Scientist: A helical tryptophan marks this site on the target, a DUF2288 domain-containing protein from Geobacteraceae.

The target sequence is: MSAIKEELATKIDSTDWLSLRAHLERGGVIIVDPMLDLAEVGAAVANDEVKTVERWLLSGLLSKPSAEQIQAWDAESGKSFLCLIVSPYVLAQEERPVKG

The starting minibinder, 81 residues long, is: MEELLERIERRLEDPSVTAEELFELYVEFRAAGGNRLPLRGKDAEVLVRFIAYPEPLSEADRRRILRYFREFRRRWRRARQ

Folding the sequences together gives this model.
Amino acid sequence: MSAIKEELATKIDSTDWLSLRAHLERGGVIIVDPMLDLAEVGAAVANDEVKTVERWLLSGLLSKPSAEQIQAWDAESGKSFLCLIVSPYVLAQEERPVKG
Amino acid sequence: MEELLERIERRLEDPSVTAEELFELYVEFRAAGGNRLPLRGKDAEVLVRFIAYPEPLSEADRRRILRYFREFRRRWRRARQ
């Protein structure tokens, strides 16, 4: 149990795709695989755990949004994400919509 | 992708396969588009946990991960038809 992870967990907020899309122009949006714990990822980034973050990037568990993803999200009504800001990054993880 | 999946299954059938070998194969798998067909369930959870956090491969984990890739290969073949 990490005090930093617990603090970051309180800062996770739900946001819609339109709001997240605005952050794309500033850069730093990182998509987090849905099976990772977003607060744990945030803690690793905040603590500069370079080898761990590198492993996630190499395996694609962390990634920049692809053009295909952006196009799909633009077409999806009600798309939402869990977001956590760890400056300069915005970590975003897809929420599953309840209504499909 | 078919040749890569054959190699992954062959390595996972060998009890001596290492965590590093699996990680390197997974990187190739993602580069070949493995995330375009997202599977869910316990086998997928085991795979992702192992890729995210390196641990020695238990026999049970190896068998679950092998099951994941067999299911992926089956679904990937049907998506092509």

How do they meet?

Colleague: All structures and effects here are computed predictions, unconfirmed by experiment. The binder's second helix lies against target Arg55, Ser59 and Gly60. Its third helix and the following loop reach target Met35, Glu40, Arg55, Leu61 and that tryptophan, Trp56.

Scientist: What do the binder mutations L39V, E45I and A52P do in round one?

Colleague: Predicted affinity decreases sharply. Loop residue Leu39 and third-helix Glu45 originally graze target Met35, while Ala52's backbone hydrogen-bonds to target Trp56. The variant has no reliable placement, perhaps because proline distorts the third helix.

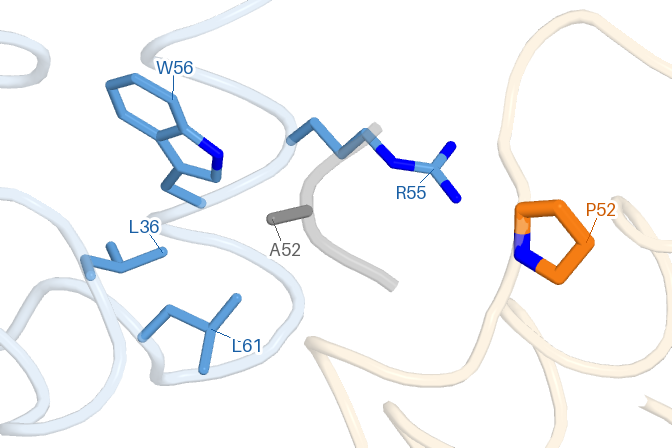
A52P is overlaid on the earlier pose, with the old side chain gray, the new one orange, and target residues including Arg55 and Trp56 blue. Each close-up shows one of several predicted models, with close polar atoms joined by dashes; the discussion ignores those that don't recur across predictions.

Scientist: Back on the starting sequence, what about Y26A, R30K and V48L?

Colleague: This is expected to be a much weaker binder, with no dependable pose. In the parent sequence, second-helix Tyr26 rests on target Ser59, Arg30 forms a salt bridge with target Asp33, and third-helix Val48 contacts target Met35 and Leu61. Any of these could be disturbed.

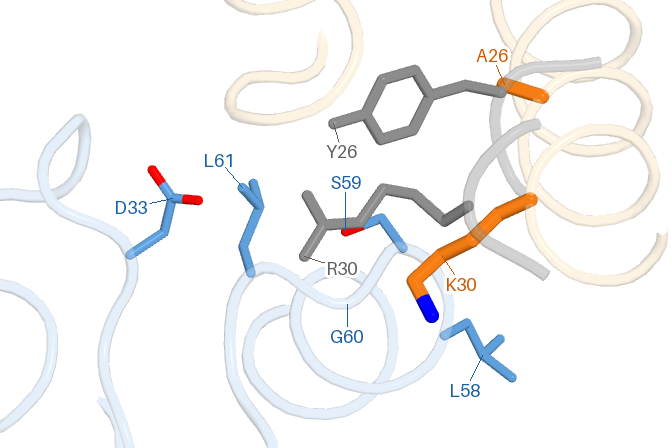
R30K and Y26A appear with target Asp33, Ser59 and Gly60.

Scientist: And A52V with P54F?

Colleague: They are expected to reduce affinity greatly. Ala52 and loop residue Pro54 normally meet target Trp56 and Arg55, respectively. Larger side chains may crowd this region, though the new arrangement is uncertain.

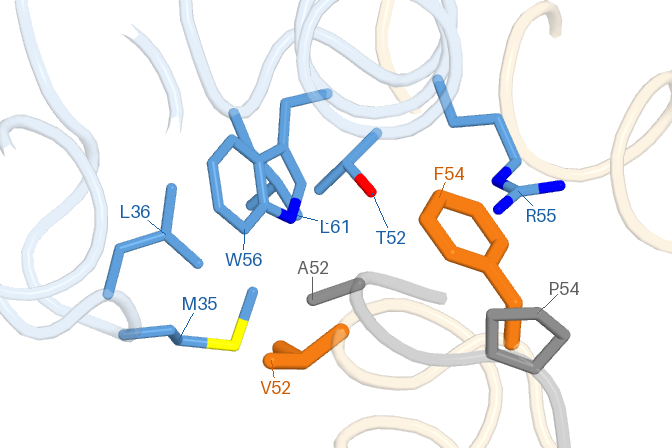
A52V and P54F are shown with target Arg55 and Trp56.

Scientist: How do V27E and Y53G fare?

Colleague: Predicted affinity falls steeply, and the binder cannot be placed reliably. Second-helix Val27 only brushes target Leu58 and Ser59, but loop residue Tyr53 hydrogen-bonds to target Glu40 and lies against Trp56. Glycine removes that side chain and may loosen the loop.

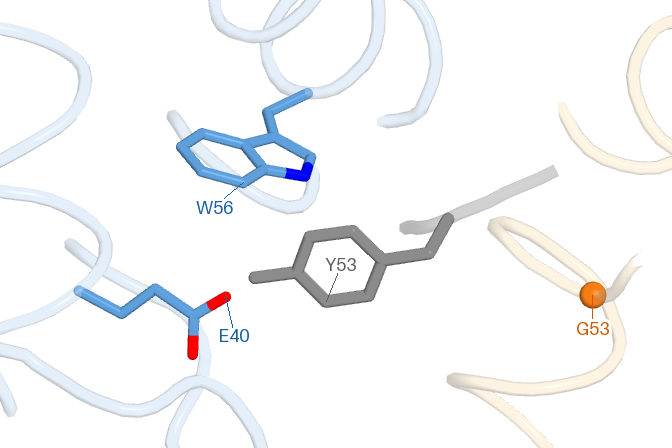
Y53G is overlaid on the earlier pose beside target Glu40 and Trp56.

Scientist: What happens with F50G, I51K and Y53E?

Colleague: A far weaker binder is expected, again of uncertain placement. Third-helix Phe50 and Ile51 originally hydrogen-bond through their backbones to target Arg55. Glycine could destabilize that turn, and Glu53 could repel target Glu40.

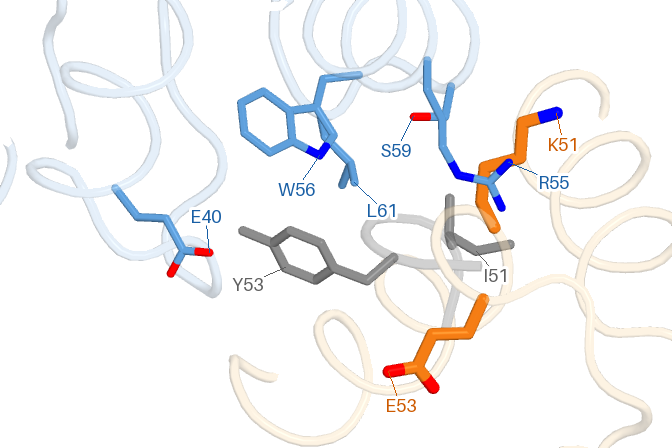
I51K and Y53E are overlaid on the earlier pose near target Glu40, Arg55 and Trp56.

Scientist: What does round six give with R30K and F50Y?

Colleague: Predicted affinity increases, and this becomes the parent sequence. Lys30 rests against target Ser59 and Gly60, giving up arginine's salt bridge to Asp33 and hydrogen bond to Gly60. Tyr50 keeps the backbone bond to target Arg55. These contacts don't explain the gain, and neither mutation is tested alone.

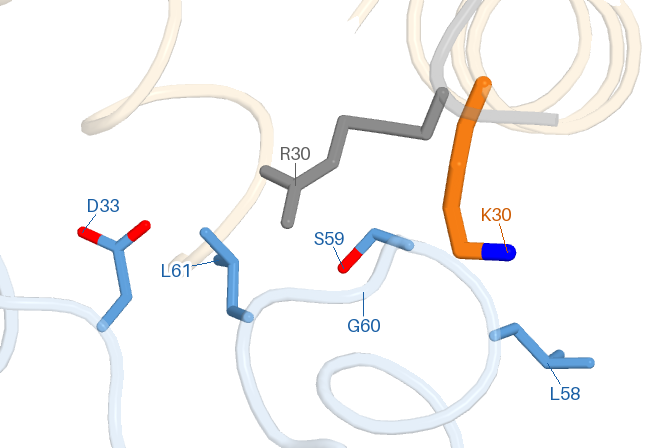
R30K is shown with target Asp33, Ser59 and Gly60.

Scientist: From there, what about E20A, V27Y and Y50F?

Colleague: These are expected to reduce affinity substantially. Second-helix position 20 has no steady contact either way. Tyr27 reaches target Leu58, but Phe50 loses the backbone bond to target Arg55, and Ile51 leaves target Leu61. The bulkier Tyr27 may shift the binder, since Phe50 makes that bond in the starting design.

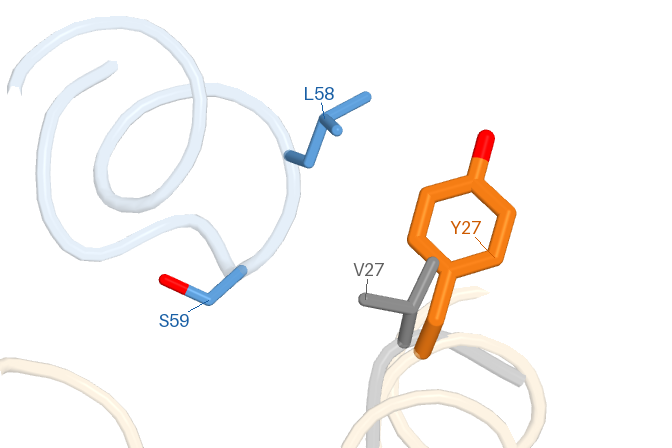
V27Y appears beside target Leu58 and Ser59.

Scientist: And Y26P with A52Y?

Colleague: Expect a much weaker binder, without a trustworthy pose. Proline removes the ring lying on target Ser59 and may kink the second helix, while Tyr52 may be too large beside target Trp56.

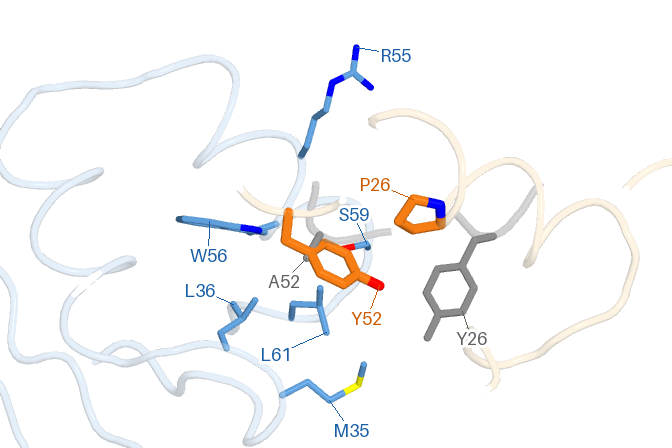
A52Y and Y26P are shown with target Trp56 and Ser59.

Scientist: What comes of L47I and Y53G?

Colleague: Predicted affinity decreases greatly, leaving the placement unresolved. Third-helix Leu47 has no steady target contact, so losing Tyr53's hold on target Glu40 and Trp56 is the likelier cause.

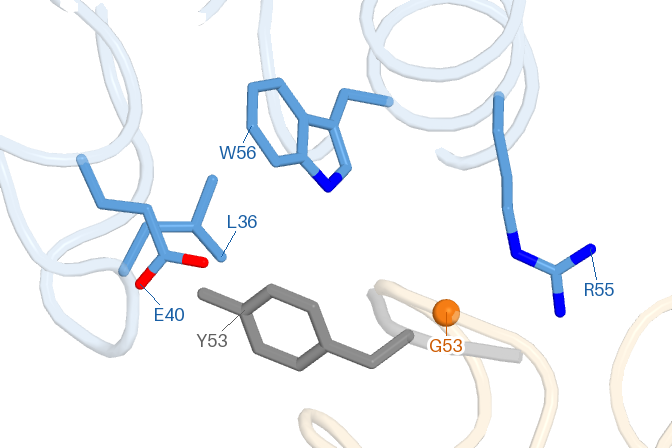
Y53G appears with target Glu40 and Trp56.

Scientist: How about F23N, V27T and I51F in round ten?

Colleague: The variant is expected to be a far weaker binder. In the parent sequence, second-helix Phe23 covers target Arg55 and Ser59, and Ile51 fits against target Leu61. Added polarity at 23 and 27 or a ring at 51 might spoil this fit, but no reliable pose shows how.

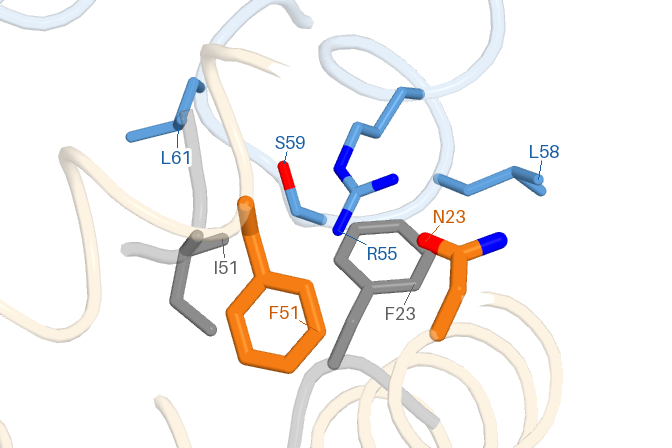
I51F and F23N are shown with target Arg55, Ser59 and Leu61.

Scientist: And E6D, K30Y and L39K?

Colleague: Together they are expected to enhance affinity, and all carry forward. Tyr30 keeps the contacts with target Ser59 and Gly60, where a flat ring may suit the exposed backbone. Unlike Leu39, Lys39 forms a salt bridge with target Asp33 and lies along Met35, which binder Ala44 also regains. First-helix position 6 stays out of contact. The charge pairing plausibly helps, but its share is unknown.

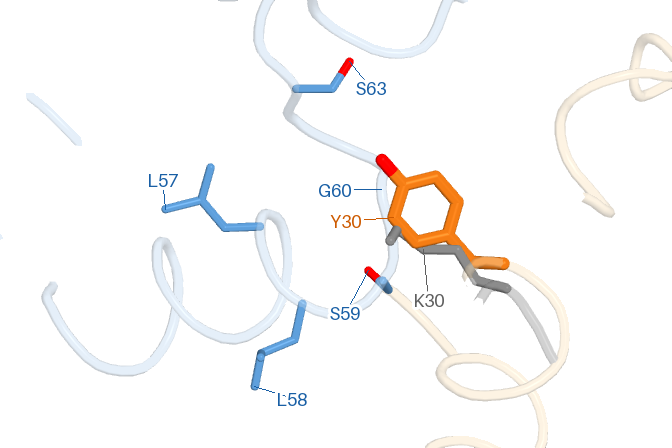
K30Y appears with target Ser59 and Gly60.

Scientist: On that parent sequence, what do E20L and F23L do?

Colleague: Predicted affinity drops markedly. Leu20 loses a glancing contact with target Arg55. Leu23 still meets that arginine but not target Ser59, which Val27 picks up, and Tyr50 loses its backbone bond to the target. Phenylalanine's broader ring may span this surface better.

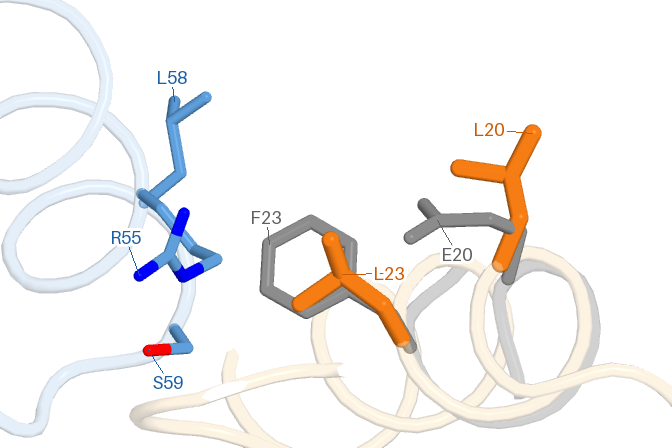
F23L and E20L are shown with target Arg55, Leu58 and Ser59.

Scientist: What about E20Y, Y30N and E45M?

Colleague: They are expected to reduce affinity severely, and no clear pose emerges. Beforehand, Glu20 skims target Arg55, Tyr30 covers target Ser59 and Gly60, and Glu45 leans on target Met35. Asparagine offers less surface than tyrosine, though the other mutations may matter too.

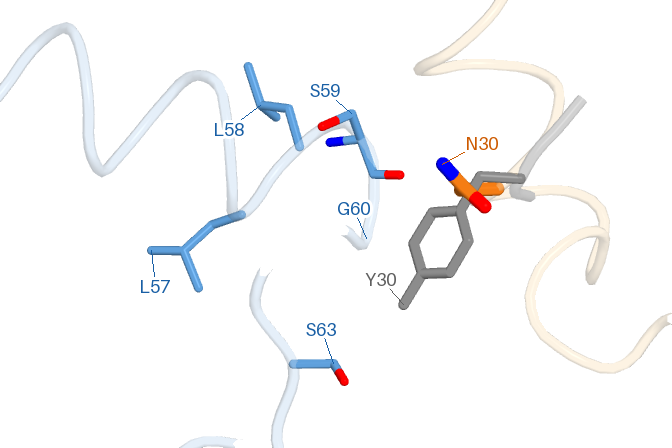
Y30N is overlaid on the earlier pose near target Ser59 and Gly60.

Scientist: And Y30R with I51L?

Colleague: A much weaker binder is predicted. Arg30 touches target Ser59 and hydrogen-bonds to the backbone of target Leu58, but leaves Gly60. Leu51 keeps its backbone bond yet loses target Leu61. Phe23 also slips off target Ser59, and Lys39 and Ala44 off target Met35, suggesting that the new bond cannot offset the lost packing.

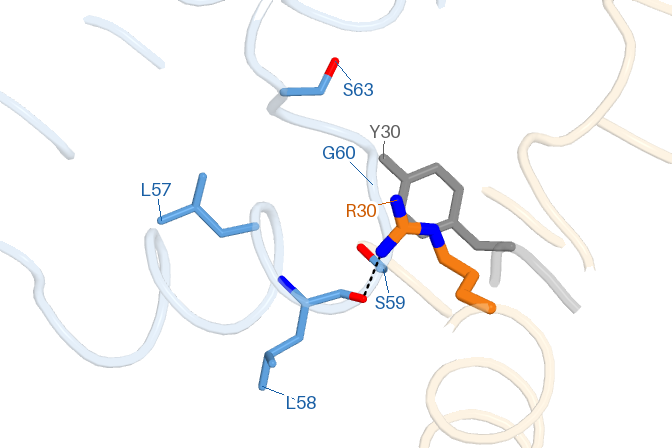
Y30R appears with target Leu58, Ser59 and Gly60.

Scientist: How does round fifteen go, with V27W and Y53R?

Colleague: Predicted affinity decreases sharply. Trp27 contacts target Leu58, as valine now does. Arg53 forms a salt bridge with target Glu40 but lacks tyrosine's packing against it and Trp56. Opposite charge seems a poor substitute for the ring, although Trp27's bulk may contribute.

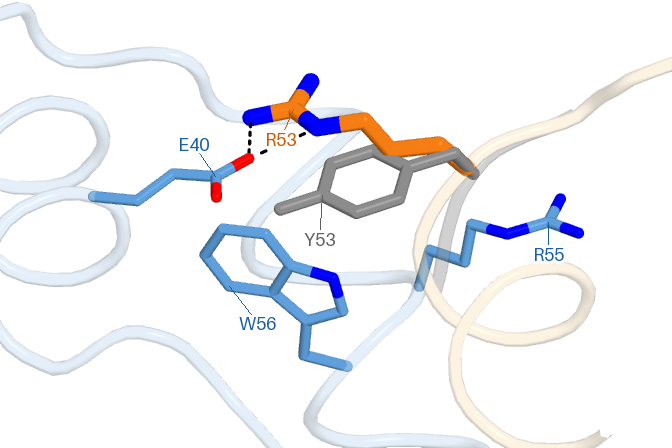
Y53R is shown with target Glu40, Arg55 and Trp56.

Scientist: What follows from Y50A and A52D?

Colleague: The pair is expected to reduce affinity greatly. Asp52 contacts target Leu36 and Trp56 and hydrogen-bonds to the latter, but Ala50 loses the backbone bond to target Arg55. Tyr53's packing disappears, and Phe23 trades target Ser59 for Leu58. The new contacts apparently come at their neighbors' expense.

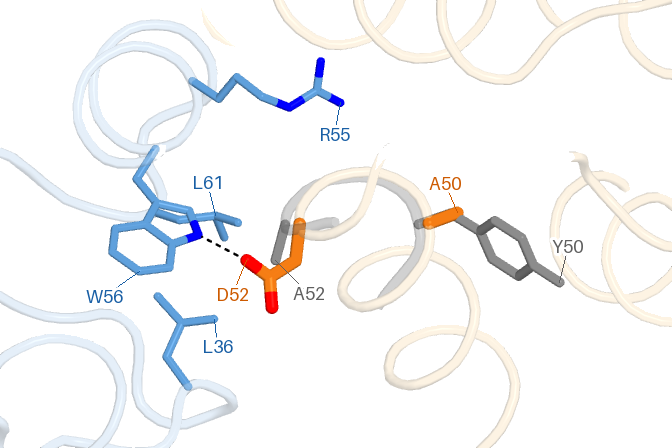
A52D and Y50A appear with target Leu36, Arg55 and Trp56.

Scientist: And G41T, E45V and A52L?

Colleague: This is expected to be a far weaker binder, with no settled placement. In the parent sequence, Glu45 and, faintly, loop residue Gly41 touch target Met35. Leu52 may crowd target Trp56: every larger replacement for Ala52 fares poorly, though always alongside other mutations.

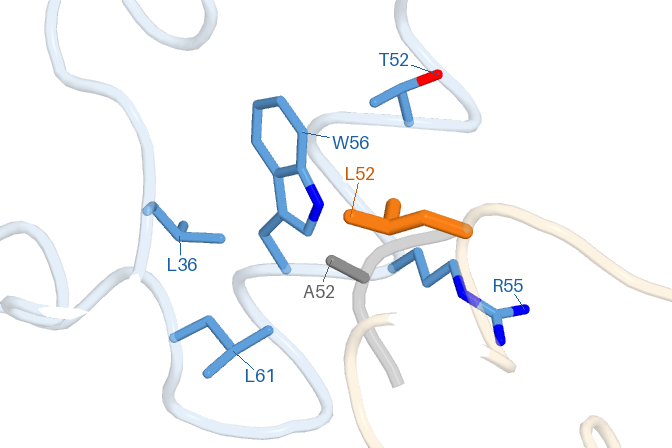
A52L is overlaid on the earlier pose beside target Leu36, Arg55 and Trp56.

Scientist: Which design comes out best overall?

Colleague: The one from round eleven, expected to be a far stronger binder than the start, with a confidently modelled interface. It carries E6D, R30Y, L39K and F50Y.

Its sequence is: MEELLDRIERRLEDPSVTAEELFELYVEFYAAGGNRLPKRGKDAEVLVRYIAYPEPLSEADRRRILRYFREFRRRWRRARQ

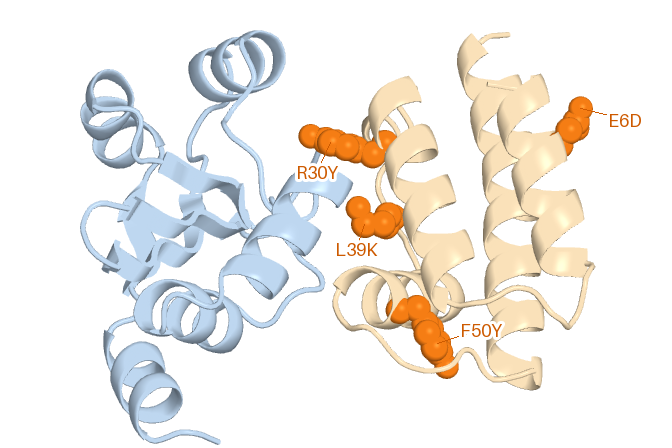
The final complex shows the target in pale blue and the binder in pale orange, with side chains that differ from the start as orange spheres.

Scientist: So what does this target want from a binder?

Colleague: The predictions favor a helix end, binder Tyr50, Ile51 and a small Ala52, whose backbone hydrogen-bonds to target Arg55 and Trp56. Tyr53 follows, offering a ring and hydroxyl to target Trp56 and Glu40, with Pro54 against target Arg55.

They also favor aromatics at binder positions 23, 26 and 30 around target Ser59, and a compact Val27 beside target Leu58. Binder Lys39 pairs with target Asp33 and joins Ala44, Glu45 and Val48 around target Met35, while nonpolar Val48 and Ile51 cover target Leu61.

Because the mutations come in groups, these preferences are inferences. They argue against enlarging positions 27 or 52, putting proline or glycine into the contacting helices, and trading aromatic packing for a new polar bond.